# Side-chain choices for a minibinder against CsbD

A lysine flanked by valines and an isoleucine stood out in the binding site, a positive charge beside a largely nonpolar helical surface. That surface belonged to the target, the general stress protein CsbD from Methylobacterium, and the binder was an 88-residue miniprotein. None of these designs was made or assayed; all structures and outcomes are computed predictions.

Target sequence: MSSTTDKIKGLANEAVGNVKQGIGNVTDNDKLKAEGKAQELKGETQKTVGDAKDGVKNAADTVKSKL

Starting binder: DSIDHFSPRVQRAILKVRRIDPRIARRIVRLGNSESPLVADAAKYIAVLVAEHTRGLSPARLRFVMKTVLANLDKYDEEDALAKAANQ

A model of the two together, with the target as the first chain:
Amino acid sequence: MSSTTDKIKGLANEAVGNVKQGIGNVTDNDKLKAEGKAQELKGETQKTVGDAKDGVKNAADTVKSKL
Amino acid sequence: DSIDHFSPRVQRAILKVRRIDPRIARRIVRLGNSESPLVADAAKYIAVLVAEHTRGLSPARLRFVMKTVLANLDKYDEEDALAKAANQ
């Protein structure tokens, strides 16, 4: 699984979760708030994993391209 | 960018978002046509969330929701540009 796919998954979940949480807050919908927060946290974790993978991959690719 | 191939539910949602803020609707349409199915599906779902959950909100609360949507669409634009660069 590519780091770009992990980043996109993370951003998708983070964005949807943020919007759910925002709507839940202004509508006093506790279920939507909780779902949004959980989804946001899941997305942030997936994005962080993707960012870390890019750092390692870019360094490895640079070394390999010089060989 | 066209919405004709989106589901009727998504089309109605985008039209409602357009009544609220045409700039945000245009960005949702652009992202909904992304080559990434993950980005496209998320953008469409955000439109549906807004359309289905903001009925009857005061203008101030609606502005808050739309600011939240905008901030998160900005994150998508950054990642979509990264995905396009990776395809070069």
């Amino acid at each position: 699984m590519s780091s770009t796919t992990d980043k996109i998954k993370g951003l998708a979940n983070e964005a949807v979760g943020n919007v759910k949480q925002g709507i839940g807050n202004v509508t006093d919908n506790d279920k939507l708030k909780a779902e949004g927060k959980a989804q946001e946290l899941k997305g942030e974790t997936q994005k962080t994993v993707g960012d870390a993978k890019d750092g390692v991959k870019n360094a490895a690719d640079t070394v390999k391209s010089k060989l | 960018d066209s919405i004709d191939h989106f589901s009727p539910r998504v089309q109605r949602a985008i039209l409602k978002v357009r009544r609220i803020d045409p700039r945000i609707a245009r960005r949702i349409v652009r992202l909904g046509n992304s080559e990434s199915p993950l980005v496209a599906d998320a953008a469409k779902y955000i439109a549906v969330l807004v359309a289905e959950h903001t009925r009857g909100l005061s203008p101030a609360r609606l502005r808050f929701v739309m600011k939240t949507v905008l901030a998160n669409l900005d994150k998508y634009d950054e990642e979509d540009a990264l995905a396009k660069a990776a395809n070069q």

The binder met the target mainly through its third and fourth helices. A script chose the edits, and each variant was built from and compared with the current lead, meaning the best design up to that point. Edits always refer to binder residues.

## Contacts along helices 3 and 4

F64M replaced a helix 4 phenylalanine that rested against target V26. Predicted affinity was about the same, and the starting design remained the current lead. The methionine still reached V26, although binder Y76 lost its contact with target L11. A flexible nonpolar chain apparently served as well as a ring here.

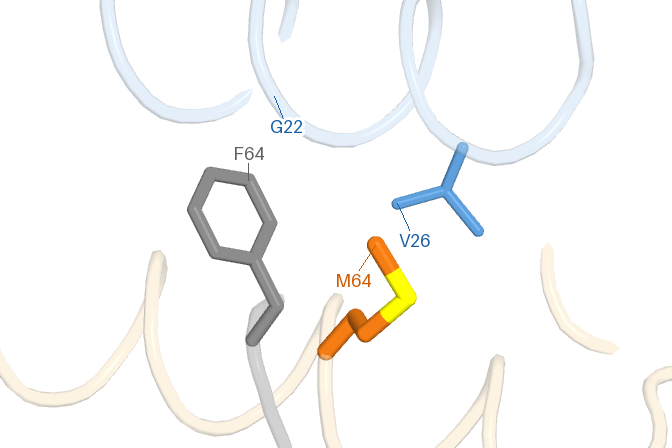
F64M beside target G22 and V26, with the old side chain in gray, the new one in orange and target residues in blue. Each close-up shows one of several predicted models, with close polar atoms joined by dashes; the text goes by what most predictions agree on, which may be fewer bonds.

On helix 3, Y45I removed a tyrosine that lay against target V16 and K20 and hydrogen-bonded to the lysine. The variant ranked level with the current lead and was not kept. Isoleucine touched only V16, and neighboring binder I46 lost its own V16 contact. This suggested that the tyrosine's hold on K20 brought little net benefit.

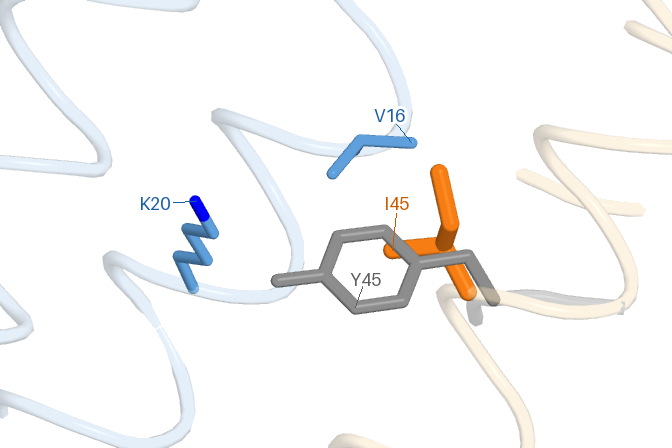
Y45I with target V16 and K20.

L82M altered a helix 4 leucine that had no consistent contact with the target. The prediction hardly moved, so leucine stayed. Methionine found no steady partner either, as might be expected of an exchange between similar nonpolar residues at the edge of an interface.

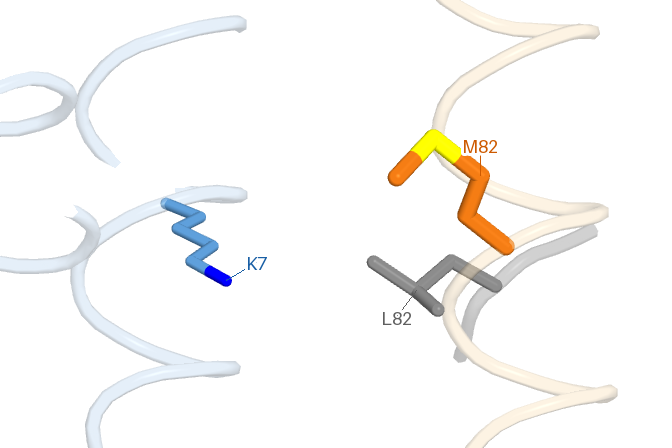
L82M near target K7.

Binder R61, early in helix 4, leaned on target V26 and hydrogen-bonded to its backbone. With R61F, predicted affinity was far lower. The variant could not be placed reliably on the target, so its contacts were unknown. A phenyl ring cannot donate a hydrogen bond and may also have been an awkward shape for this spot.

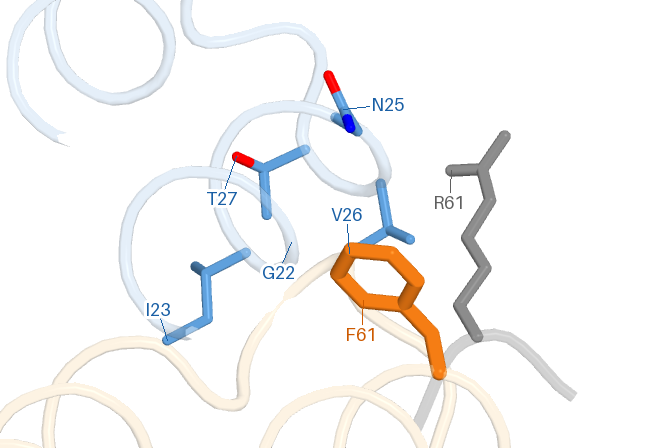
R61F laid onto the earlier design's pose, with target G22, I23, N25, V26 and T27.

I46W put a tryptophan on helix 3, where isoleucine had fitted against target V16 and V19. It came out behind in the prediction, and no dependable binding arrangement emerged. The indole was plausibly too large for the space next to those valines.

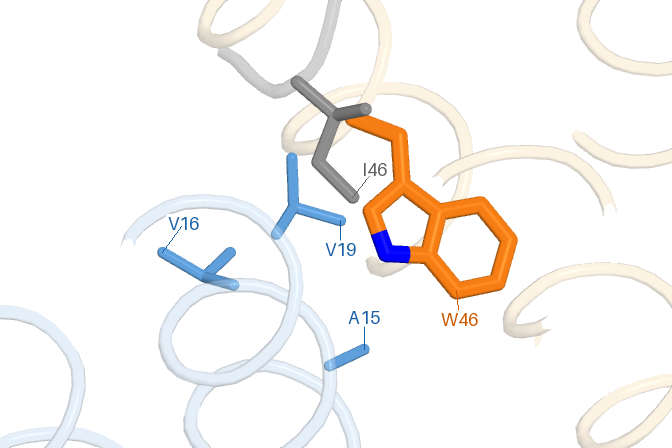
I46W with target A15, V16 and V19.

L82Q introduced a polar amide in place of the leucine that lacked a steady target partner. This variant ranked lower, and its position on the target was uncertain. The contacts did not explain the drop. Since methionine had been tolerated, nonpolar character here may have mattered to the binder's own structure.

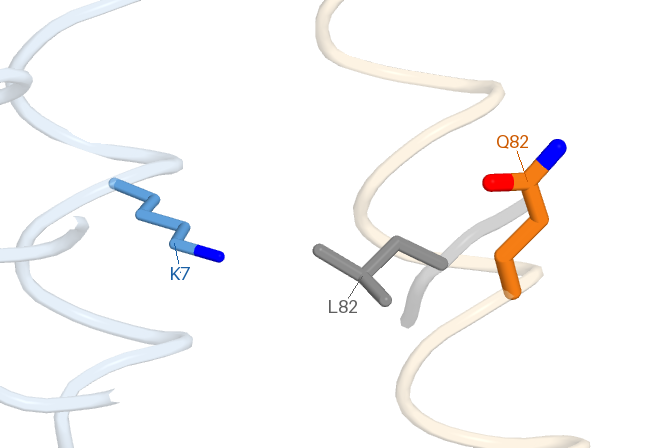
L82Q superimposed on the earlier design's pose, near target K7.

E79L exchanged a helix 4 glutamate, which touched target L11, for leucine. The ranking was essentially unchanged, and the edit was not carried forward. Leucine reached target I8, L11 and A12, and binder L82 picked up target T4. However, binder N72 lost its hydrogen bond to target N18, binder K75 its salt bridge to target E14, and binder Y76 its contact with L11. The gains and losses may have canceled.

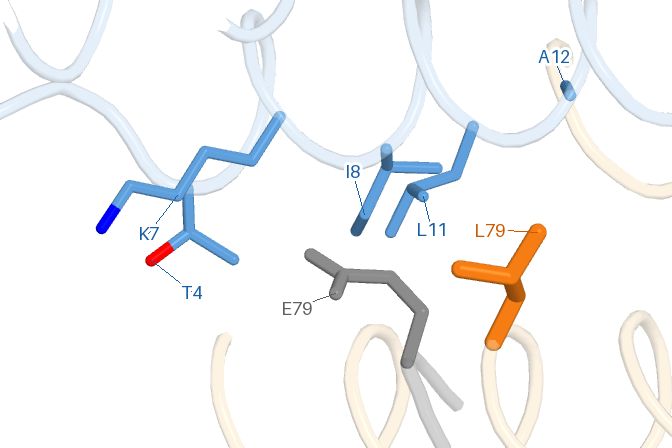
E79L among target T4, K7, I8, L11 and A12.

R61V placed a short, branched side chain where arginine had met both the side of target V26 and its backbone. It fell far behind in the prediction and gave no trustworthy model of the complex. Valine lacks a side-chain hydrogen-bond donor and is a relatively poor helix former, and either property could have contributed.

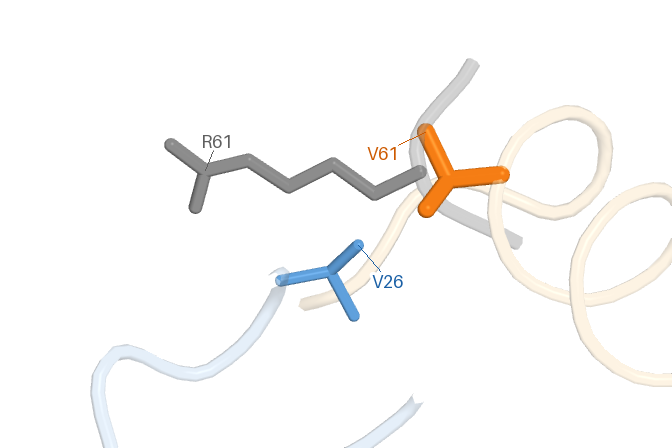
R61V laid onto the earlier design's pose, beside target V26.

I46V trimmed one carbon from the isoleucine that contacted target V16 and V19. Predicted affinity was much lower, with no reliable placement to inspect. Taken with the tryptophan result, this pointed to a narrow size preference at position 46, whether for meeting the target or for supporting the binder's fold.

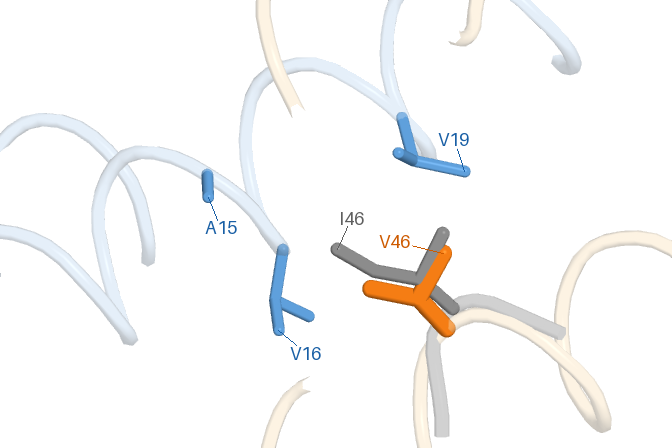
I46V with target A15, V16 and V19.

## Helix 4, from target I8 to V26

E79A reduced the glutamate next to target L11 to a methyl side chain. The variant ranked higher and became the current lead. Alanine touched target I8 and L11, and binder E78 also settled against L11. Binder K75 traded its salt bridge with target E14 for packing against E14 and A15, while binder Y76 lost L11. A small, helix-favoring residue probably let the helices sit together without a charge facing nonpolar side chains. Leucine had also removed that charge without a gain, so size seemed to matter.

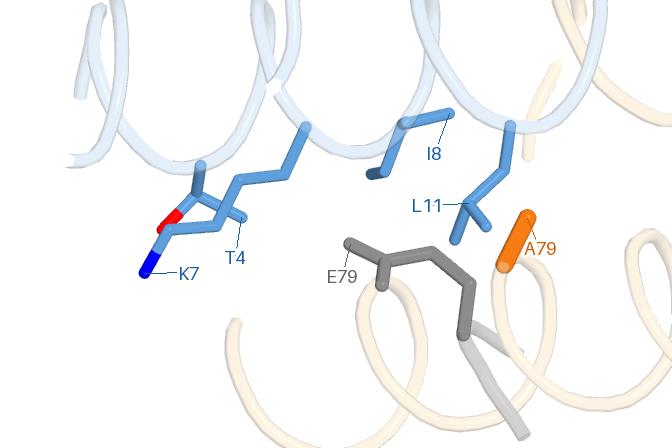
E79A with target T4, K7, I8 and L11.

With A79 in place, E78K reversed the charge of the binder residue now lying against target L11. The two designs were about even in the prediction, and E78 was retained. Lysine only grazed L11, which implied that neither this contact nor the sign of the charge counted for much.

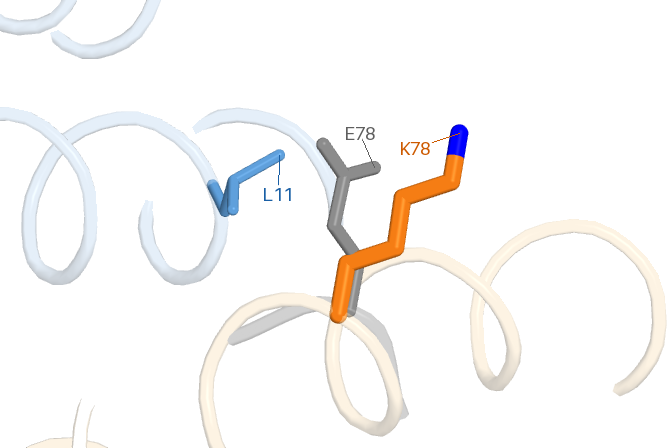
E78K beside target L11.

Binder N72 sat against target A15 and N18 and hydrogen-bonded to the latter; N72Q lengthened it by one methylene. Predicted affinity held steady, and the edit was not adopted. Glutamine preserved those interactions and added target V19, while the salt bridge from binder K75 to target E14 returned. The cost of ordering a longer side chain may have offset the additions.

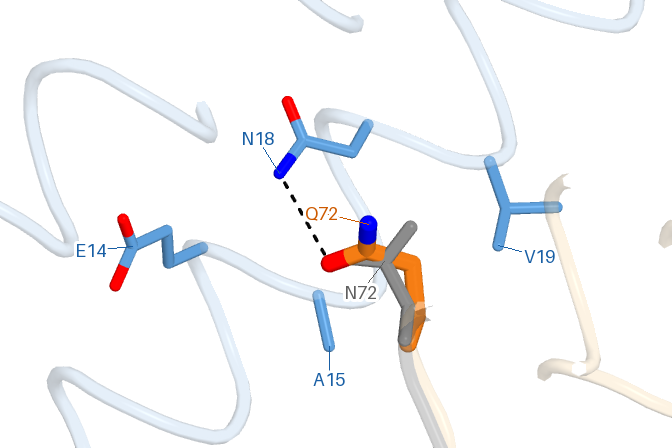
N72Q with target E14, A15, N18 and V19.

R61S substituted serine for the arginine that still touched target V26 and bonded to its backbone. It ranked alongside the current lead, which kept R61. Serine contacted V26 without the hydrogen bond, and binder L57 gained a V26 contact. That bond was therefore dispensable, at least in this design. The position may have preferred polar residues to phenylalanine or valine, although only serine was tried with A79 present.

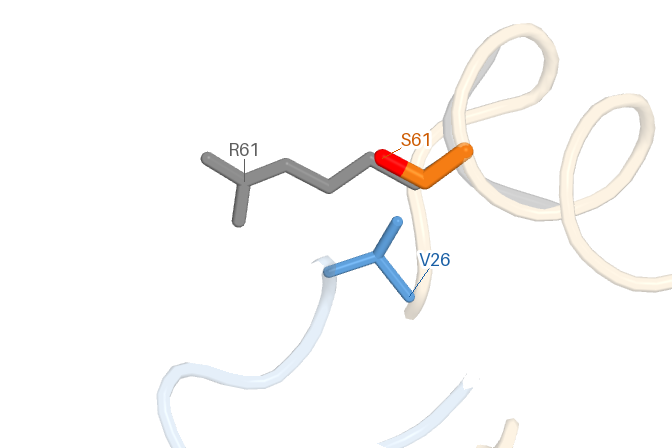
R61S beside target V26.

E78M offered target L11 a nonpolar neighbor in place of the glutamate that rested on it. There was no appreciable change in rank, and glutamate stayed. Methionine maintained the L11 contact. With acidic, basic and nonpolar residues all faring alike, position 78 looked like a permissive rim site.

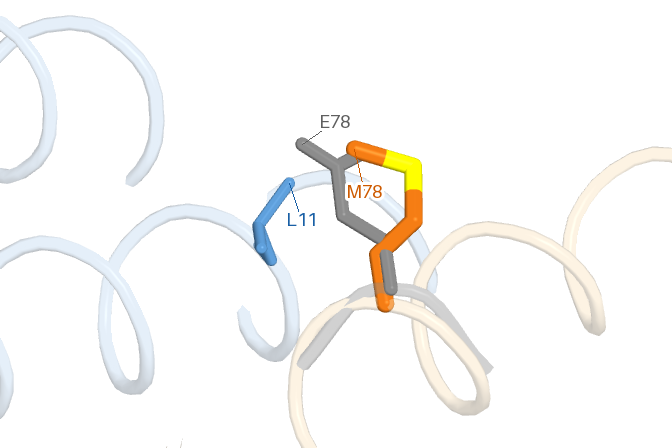
E78M next to target L11.

Y76L replaced the tyrosine that covered target A12 and A15 in the current lead. Predicted affinity was far higher, and Y76L+E79A became the current lead. Leucine contacted the same alanines, but its surroundings shifted. Binder A42 gained target A12, binder I46 gained target A15, and binder N72 gained target V19, while I46 lost target V16 and binder K75 no longer packed against target E14. Alanines make a low, nonpolar surface, and the smaller leucine likely allowed both binder helices to seat against it more closely.

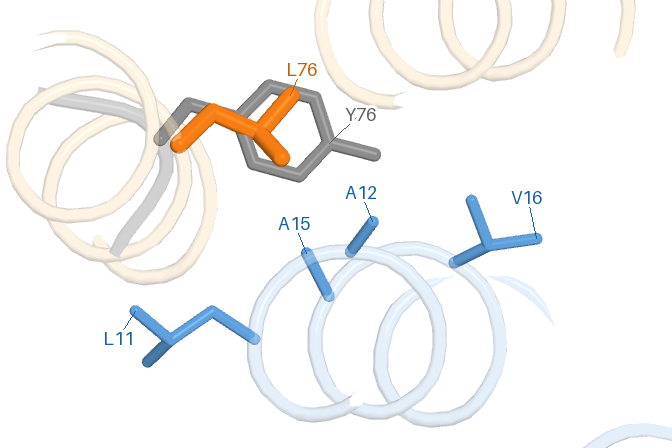
Y76L with target L11, A12, A15 and V16.

## Helix 3, from target I8 to K20

L38Y installed an aromatic ring where binder leucine had lain across target I8 and K9. The prediction was close to a tie, so L38 remained. Tyrosine met the same residues, suggesting that this end of the helix had room for extra bulk but gained nothing from it.

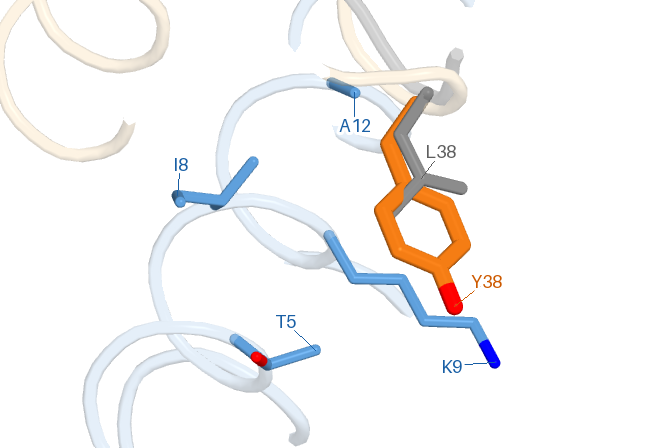
L38Y with target T5, I8, K9 and A12.

Y45E put an acid in place of the tyrosine, which by now touched target V16 and K20 without a hydrogen bond. The variant came out ahead in the prediction and took over as the current lead. Glutamate kept the V16 contact and formed a salt bridge with K20, and binder L49 gained target V19. Binder I46 lost target A15, binder L82 lost target K7, and binder R61 gave up its backbone hydrogen bond to target V26. Charge complementarity was a likely reason for the gain, since uncharged isoleucine had brought none in the starting design.

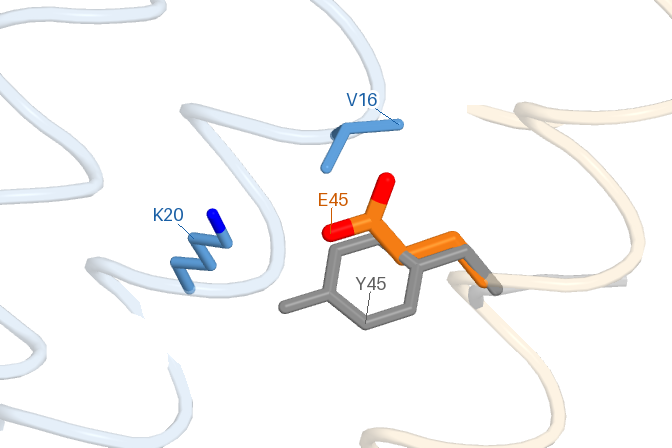
Y45E with target V16 and K20.

E45D shortened the glutamate that contacted target V16 and paired with target K20. Predicted affinity was comparable, and E45 was kept. Aspartate still touched V16 but made no salt bridge. A negative charge near the lysine may thus have been enough, without direct pairing.

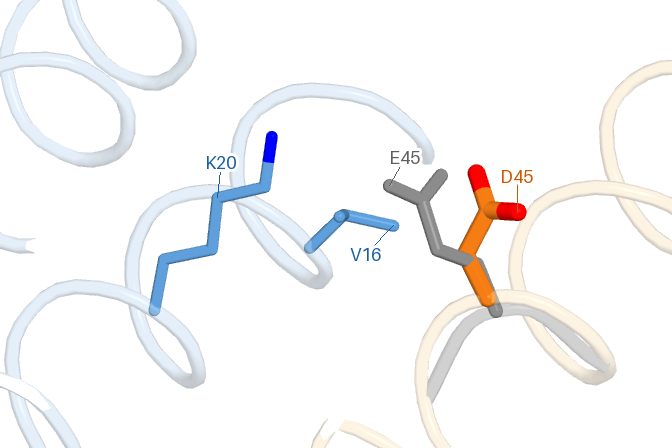
E45D with target V16 and K20.

## The whole interface

The best design overall was Y45E+Y76L+E79A. It ranked far higher than the starting binder, and its interface was modelled with confidence.

Final binder: DSIDHFSPRVQRAILKVRRIDPRIARRIVRLGNSESPLVADAAKEIAVLVAEHTRGLSPARLRFVMKTVLANLDKLDEADALAKAANQ

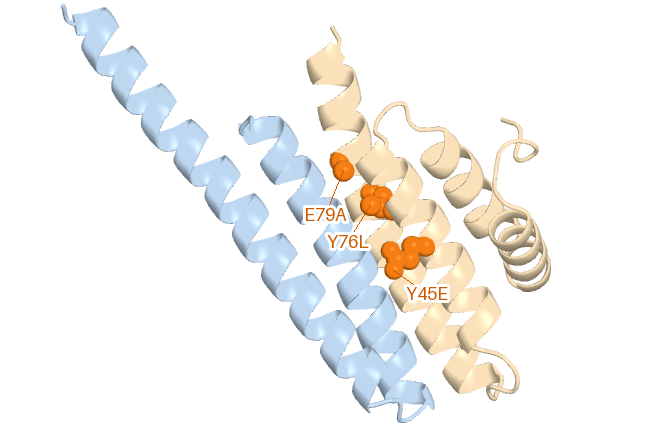
The final complex, with the target in pale blue, the binder in pale orange and side chains that differ from the start as orange spheres.

The predictions favored compact nonpolar side chains against the target's stripe of I8, L11, A12, A15 and V19. That meant leucine at binder position 76, which gave the largest gain, alanine at 79 and isoleucine at 46. Binder A42, L49, H53, V65 and V69 completed the packing, out to target I23 and L32, but were never varied, so their preferences remained unknown.

Beside that stripe, the predictions favored an acidic residue at binder position 45, near target K20. Either amide at 72 could hydrogen-bond to target N18. Binder K75 paired with target E14 in the final model, though that salt bridge came and went without tracking the ranking. Position 61, by target V26, accepted arginine or serine, and positions 38, 64 and 78 tolerated the substitutions tried.

The choices to avoid, by these predictions, were tryptophan or valine at binder position 46, phenylalanine or valine at 61, and glutamine at 82. Added contacts alone did not reliably raise predicted affinity. It rose when smaller side chains faced the target's nonpolar surface and when a negative charge sat beside its central lysine.